# Replacements in a minibinder against a GIY-YIG nuclease family protein

The target is a GIY-YIG nuclease family protein from Bacteroidales, possibly one domain of it.

Target sequence: MKVYSLIFKGYWRDENRSGIPSVSGIYLVYRCKYNPDSDTVSLIEILYIGQAQNLNERHINHERRSDFLRQCKAGETLCYSVAEVNSPDLNVVENALIFAQKPPLNDKYKDGFNYDASEFHLEGRCNLMKHTDFTIK

Starting binder sequence: MKLTDEIKKELIYLKDRFAEAAKNKDAADAKKFLYKLDDLFDELKEDAEDEEEKQKVISFQVKLYRPINDELNKYPDRFPQPKQ

Folding the sequences together gives this model.
Amino acid sequence: MKVYSLIFKGYWRDENRSGIPSVSGIYLVYRCKYNPDSDTVSLIEILYIGQAQNLNERHINHERRSDFLRQCKAGETLCYSVAEVNSPDLNVVENALIFAQKPPLNDKYKDGFNYDASEFHLEGRCNLMKHTDFTIK
Amino acid sequence: MKLTDEIKKELIYLKDRFAEAAKNKDAADAKKFLYKLDDLFDELKEDAEDEEEKQKVISFQVKLYRPINDELNKYPDRFPQPKQ
């Protein structure tokens, strides 16, 4: 059984998304509220999980960004977390996380896992993921 | 930089400093130690000579971050990445 360990970095506020690393990997799009007095973000919901060959390039001009922003209420904004994943593993990891999390704006992969049974361990900045240590068959 | 026993001790020390800062509700120190940990692990992964060495670093990071993540999950608020 193949084992995938992901270390999430984050949380990049939308206005600071240019700081997202230029590596291949998986990203989480959050609805959040920024608290300027404490310089913290309050995470409300994971809207979307995706993959990119270059995480930085994906976030600069994300095609779905207006869809993400439409989910934000007054006083809310977007923030992001990312985990580096080697390019050959992108599809399997994306499918697994979407199947496990079922984010509201994802259409594909919510109903099944199309790869061999695999084990996943998520650490770091991935709050609101429903499962962080799991096996998918 | 390489993941030596000396570096492991430094990483564990920083994790313990994070835990103490979190217990004392010192957000500034907690953020400082967490970001230092991130930076050191990034350097270790960048300096890894092959995939086997890189995976050893990742495995240690997963283990070390588990109690950090458990502590952070107790609170709704999180530390954002610094402004570029």

All structures and outcomes here come from computed predictions, not from measurements.

## Variant 1: P82→F

Entry for P82→F: predicted binding deteriorates relative to the template, meaning the best design so far. In the binder's C-terminal loop, P82 has no lasting target contact, and phenylalanine only grazes target G10 and Y11. Meanwhile, binder D77, P80 and Q81 lose their packing against target T40, R13 and W12, respectively. Proline's rigidity may help position these neighbours. The starting design remains the template.

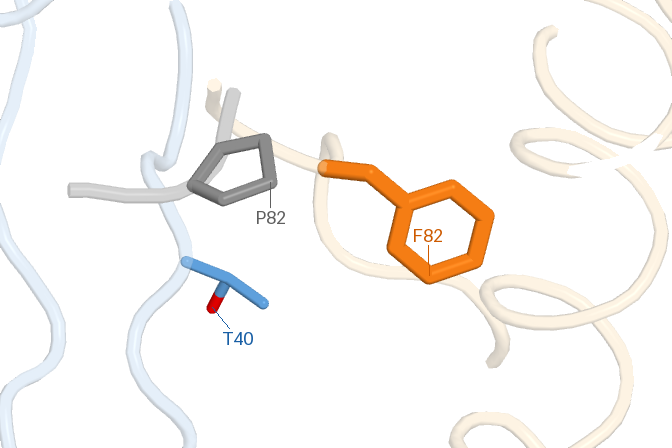
P82→F with the old binder laid onto the new pose, showing the old side chain in gray, the new one in orange and target T40 in blue. Each close-up shows one of several predicted models, with close polar atoms joined by dashes; the description keeps to bonds found in a majority of the models.

## Variant 2: K31→R

Our model estimates that K31→R boosts binding. The helix 2 lysine forms a salt bridge with target D39. Arginine keeps it, rests against D39 and adds hydrogen bonds to the backbone of target S38 and D39. Its broad guanidinium group probably helps by serving the carboxylate and the backbone together. R31 enters the template.

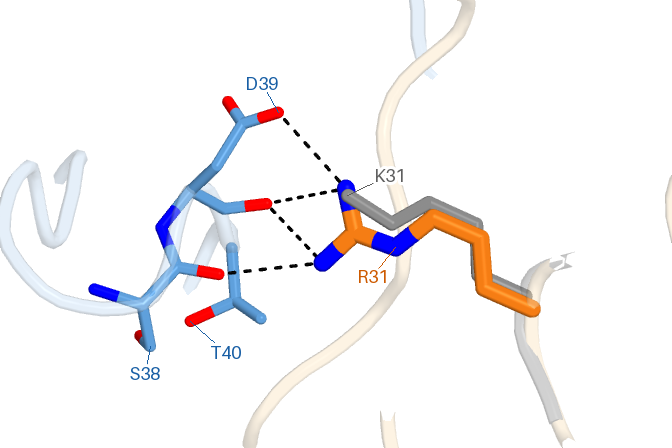
K31→R with target S38, D39 and T40.

## Variant 3: N69→R/P82→F

Upon N69→R/P82→F, the complex is predicted to form less readily. On helix 3, N69 hydrogen-bonds to target E123 and touches G124. Arginine instead forms salt bridges with target E123 and D133 and hydrogen bonds with T132 and the L122 backbone. At the previously unengaged loop position, F82 lies against target K9, G10 and W12 and pairs its backbone with Y11.

Elsewhere, the salt bridge from binder K54 to target E84 disappears, as do hydrogen bonds from binder D77 and R78 to target S42 and N127. These losses may outweigh the gains. Neither replacement is kept.

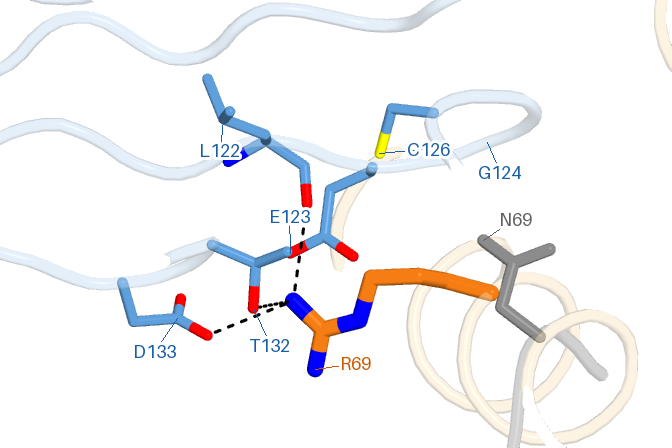
N69→R with target L122, E123, G124, C126, T132 and D133.

## Variant 4: Q81→R

Q81→R vs. the template: weaker predicted binding. Loop residue Q81 sits against target G10, Y11 and W12, with a hydrogen bond to the G10 backbone. Arginine preserves the backbone pairing with target Y11 but loses the G10 bond and the Y11 packing. The shorter, neutral amide seems to fit this strand edge better, so Q81 stays.

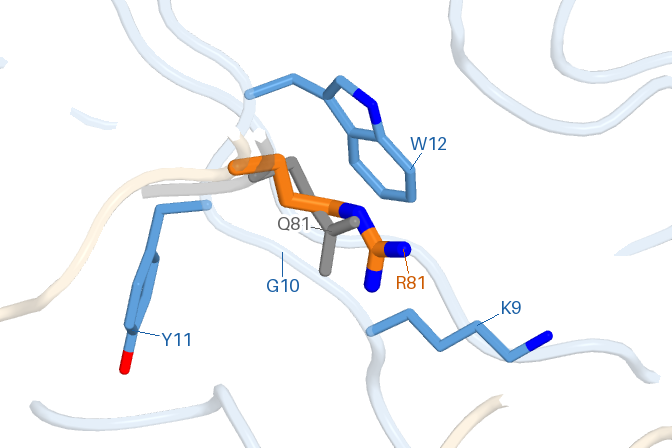
Q81→R with target K9, G10, Y11 and W12.

## Variant 5: A27→L

Entry for A27→L: relative to the template, predicted binding improves. The helix 2 alanine makes no persistent target contact, and leucine only brushes target S38. So little contact does not explain the gain. L27 is carried forward.

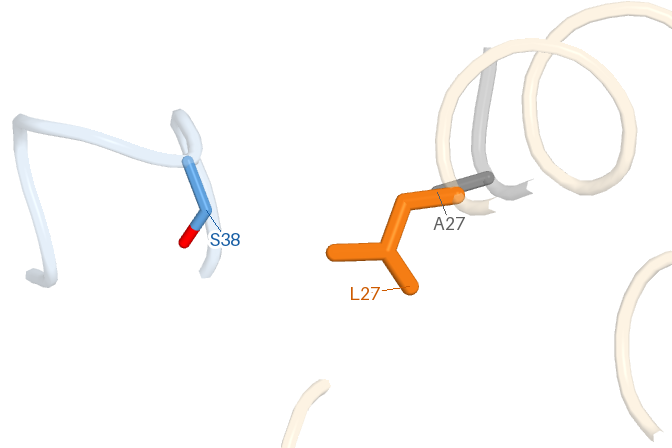
A27→L with target S38.

## Variant 6: Q81→K

Our model estimates that Q81→K greatly diminishes binding. Lysine holds none of the glutamine's contacts with target G10, Y11 and W12, and binder K83 also leaves target N16. Together with Q81→R, this suggests that long, positive side chains anchor this part of the loop poorly. The template is unchanged.

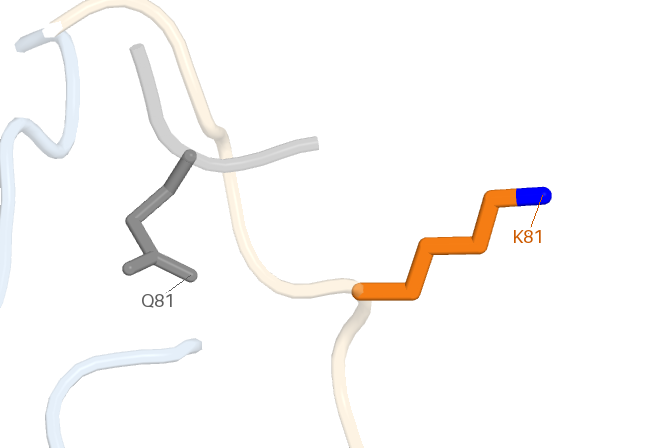
Q81→K with the old binder laid onto the new pose and no target residue close enough to be drawn.

## Variant 7: R66→K/N69→R

Upon R66→K/N69→R, the complex is predicted to form more readily. On helix 3, R66 has salt bridges to target E123 and D133, which lysine only skims. One turn along, N69 is in faint contact with target E123 and G124 in this template, whereas arginine lies against E123 and T132 and forms a salt bridge with E123.

The charge pairing thus moves along the helix, perhaps to a better approach to this acidic patch. Neither replacement can be credited alone, and both enter the template.

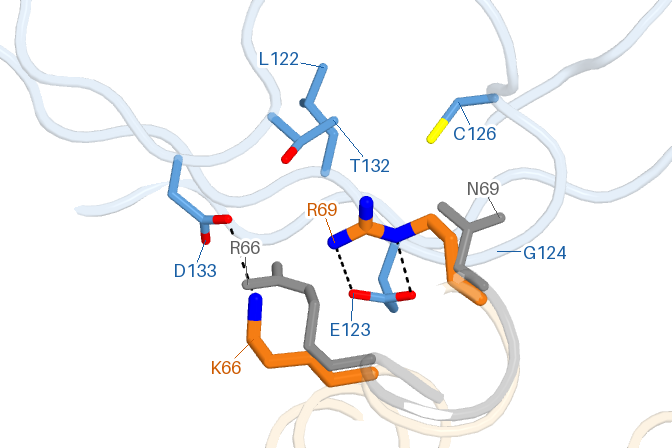
R66→K/N69→R with target L122, E123, G124, C126, T132 and D133.

## Variant 8: K54→V

K54→V vs. the template: weaker modelled binding. The helix 3 lysine pairs with target E84, while the short, uncharged valine finds no stable partner. Binder D77 also loses its contacts with target N35, T40 and S42. The missing salt bridge is a likely contributor, and K54 stays.

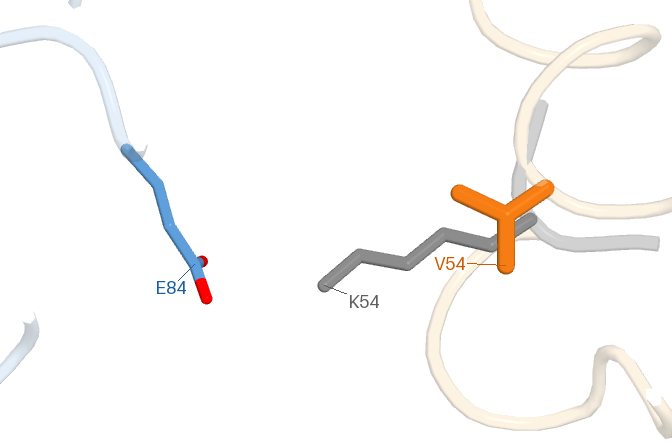
K54→V with target E84.

## Variant 9: L34→R

Entry for L34→R: relative to the template, predicted binding deteriorates sharply. The helix 2 leucine rests against target R125. With arginine, the binder cannot be placed reliably, so repulsion between the two positive side chains is only a plausible explanation. L34 is retained.

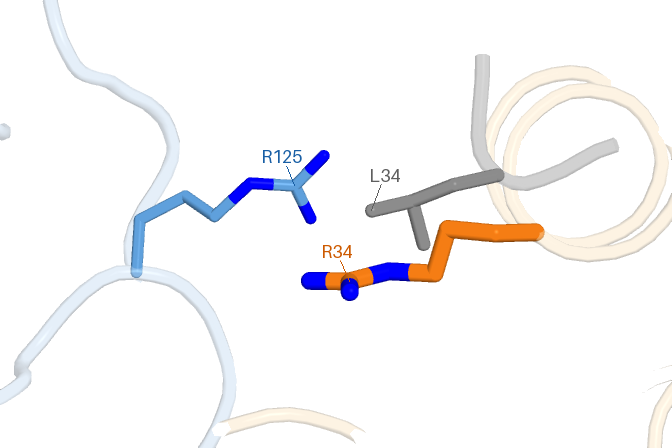
L34→R with target R125.

## Variant 10: R69→Y/R78→Y

Our model estimates that R69→Y/R78→Y severely diminishes binding. In the loop, Y78 reproduces the arginine's contacts with target Y11, V41, L43 and N127. On helix 3, Y69 gives up the salt bridge with target E123 and hydrogen-bonds to target R125, which loses its contacts with binder L34 and D38.

Disruption around these two target residues may be responsible, but the effects of the tyrosines cannot be separated. Both arginines stay.

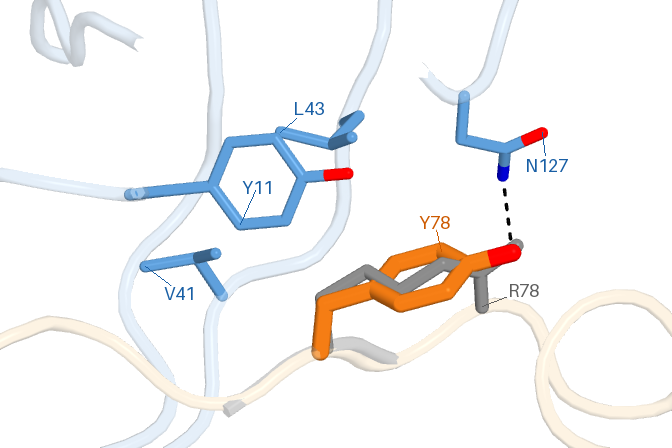
R78→Y with target Y11, V41, L43 and N127.

## Variant 11: E51→D

Upon E51→D, the complex is expected to form less readily. On helix 3, E51 only just reaches target N86, and the shorter aspartate has no consistent target contact. The charge is conserved and the lost contact is marginal, leaving the decline largely unexplained. The template keeps E51.

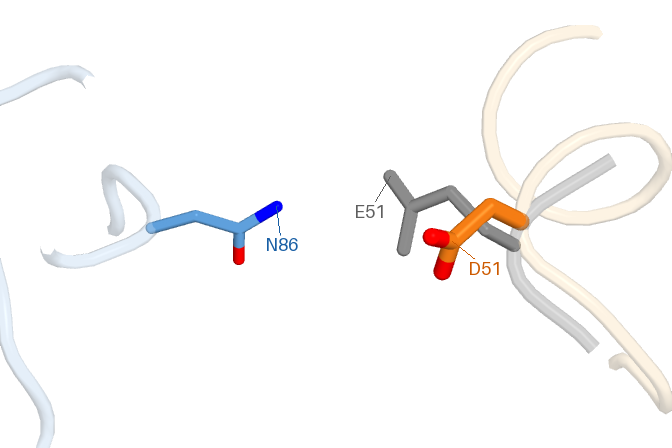
E51→D with target N86.

## Variant 12: D42→F

D42→F vs. the template: much weaker predicted binding. The helix 2 aspartate forms a salt bridge with target K9, and the variant yields no dependable binding arrangement. Putting a bulky ring in place of the lysine's charged partner probably removes an important anchor. D42 stays.

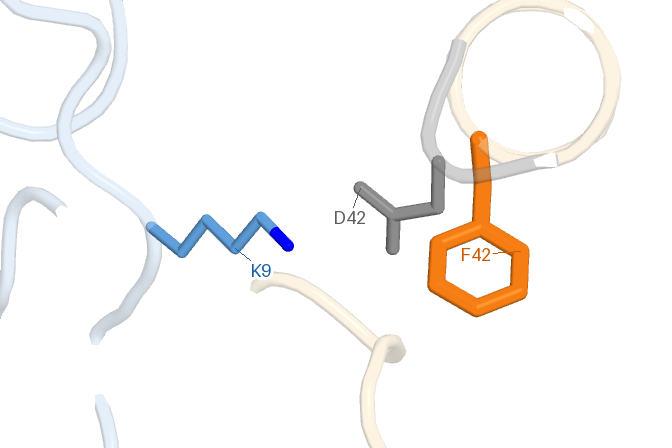
D42→F with target K9.

## Variant 13: K45→Y/E51→M

Entry for K45→Y/E51→M: relative to the template, computed binding deteriorates. On helix 2, K45 grazes target I7, whereas tyrosine leans on target E84 and hydrogen-bonds to it. On helix 3, M51 touches target N86 as lightly as glutamate does.

Binder K54 loses its salt bridge to target E84, so the tyrosine may compete for that carboxylate, though the methionine could also contribute. Neither is kept.

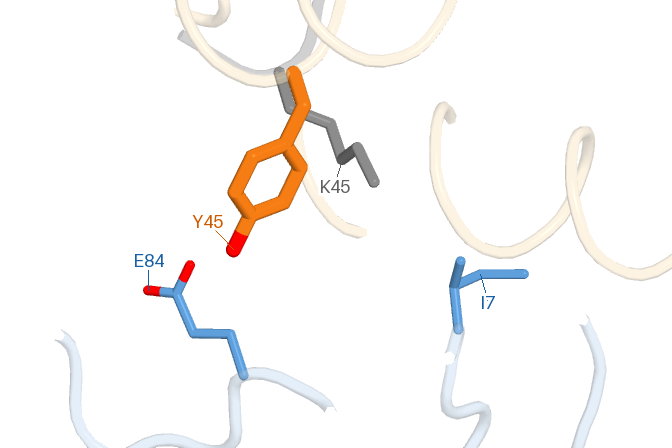
K45→Y with target I7 and E84.

## Variant 14: L34→E/Q61→N

Our model estimates that L34→E/Q61→N greatly diminishes binding. On helix 2, E34 trades the leucine's packing against target R125 for a salt bridge, but binder D38 loses its own bridge to that residue. On helix 3, N61 still contacts target I7, as glutamine does.

The new charge pair appears merely to displace an existing one while costing nonpolar contact, although shortening residue 61 may matter too. The template is unchanged.

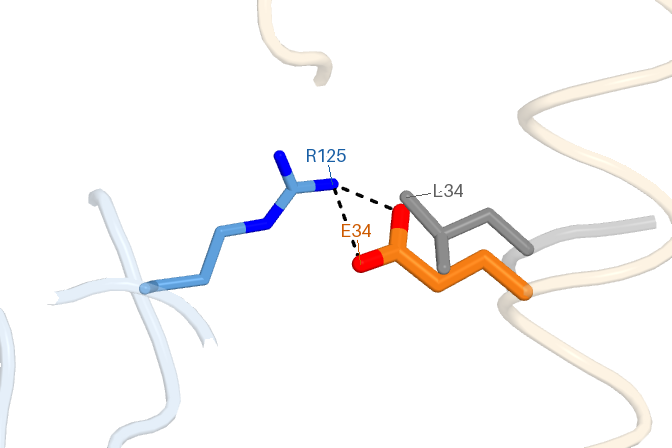
L34→E with target R125.

## Variant 15: L34→F

Upon L34→F, the complex is predicted to form far less readily. Like leucine, phenylalanine lies against target R125, but other contacts rearrange. Binder D38 and R69 gain salt bridges to target K9 and D133, respectively. However, R69 loses its packing against target E123 and T132, and binder D77 loses its hydrogen bond to target N35.

With the charged replacements also faring badly, this helix 2 site seems to depend on leucine's size and shape as well as its nonpolar character. L34 stays.

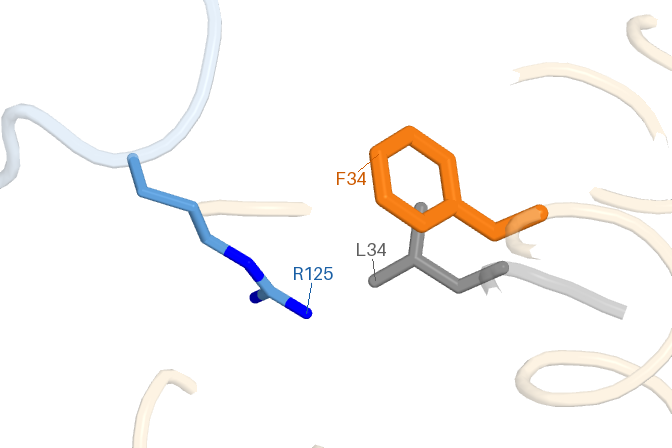
L34→F with target R125.

## Variant 16: E51→N

E51→N vs. the template: far weaker predicted binding. Asparagine turns a glancing contact between helix 3 and target N86 into a hydrogen bond. The binder shifts on the target, however, and its R31 loses both packing and a salt bridge with target D39. The local bond apparently cannot compensate, though the contacts do not show why glutamate is preferred. E51 is retained.

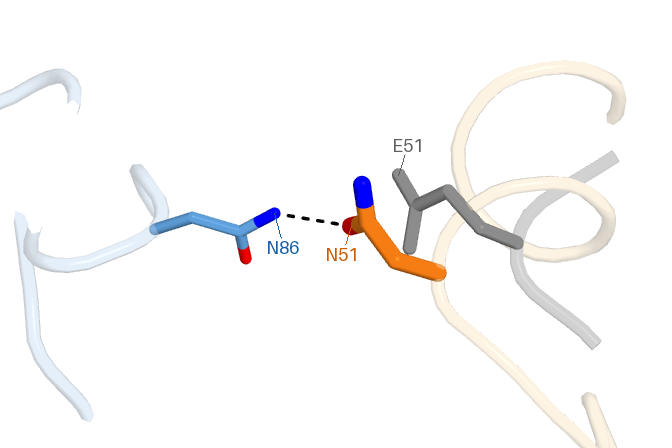
E51→N with target N86.

## Variant 17: K66→N

Entry for K66→N: relative to the template, predicted binding deteriorates steeply. The helix 3 lysine only skims target E123 and D133, while asparagine hydrogen-bonds to E123. In the binder's loop, D77 loses hydrogen bonds to target N35 and S42, and R78 loses its bond to target N127. A positive charge near the acidic patch may be useful even without a steady salt bridge. K66 stays.

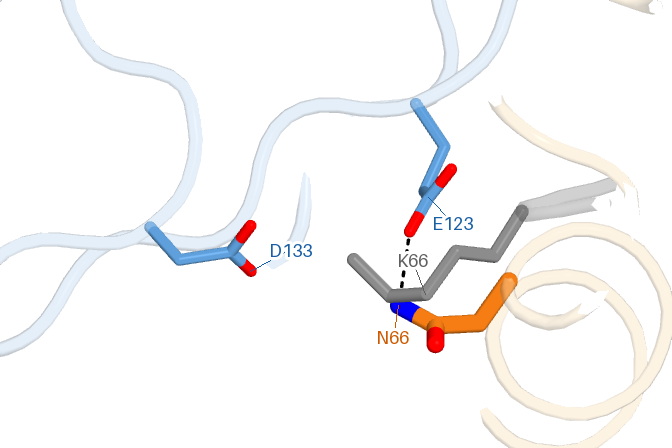
K66→N with target E123 and D133.

## Final design: A27→L/K31→R/R66→K/N69→R

The best design overall is variant 7, which carries these four replacements. Its predicted binding is far better than that of the starting design, and its interface is modelled with confidence.

Final binder sequence: MKLTDEIKKELIYLKDRFAEAAKNKDLADARKFLYKLDDLFDELKEDAEDEEEKQKVISFQVKLYKPIRDELNKYPDRFPQPKQ

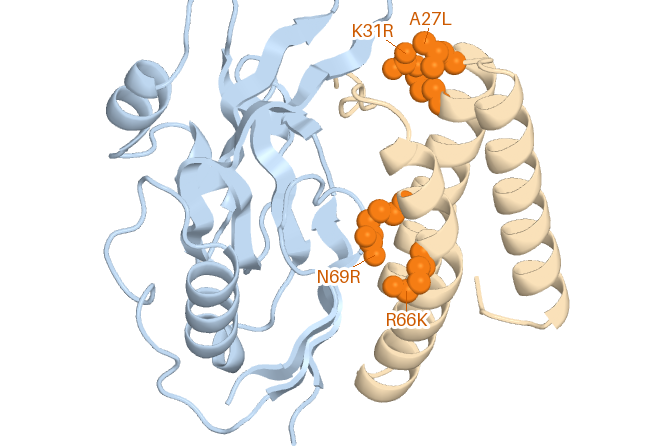
The whole final complex, with the target in pale blue, the binder in pale orange and the side chains that differ from the start as orange spheres.

## What this target wants from a binder

Along the helices, the predictions favor complementary charges: binder R31 at target D39 and the adjoining backbone, binder D38 and D42 at target R125 and K9, and binder K54 at target E84. At target E123, they favor binder R69 with a positive K66 nearby. Packing comes from binder L34 against target R125, binder I58 and Q61 against target I7, and binder Y65 against target E123.

In the binder's loop, the predictions favor glutamine at 81, bonded to the backbone of target G10 and Y11, followed by proline. Binder D77 and R78 supply hydrogen bonds to target N35, V41, S42 and N127, while binder F79 and P80 cover target T40. At the interface margins, binder L27 and E51 are preferred for reasons their contacts leave unclear.

The predictions disfavor charged or aromatic side chains at binder position 34, positive ones at 81, and loss of the charges at 42, 54 and 66. They also argue against judging a replacement by its own new hydrogen bond or salt bridge, since such gains often come with losses elsewhere in the interface.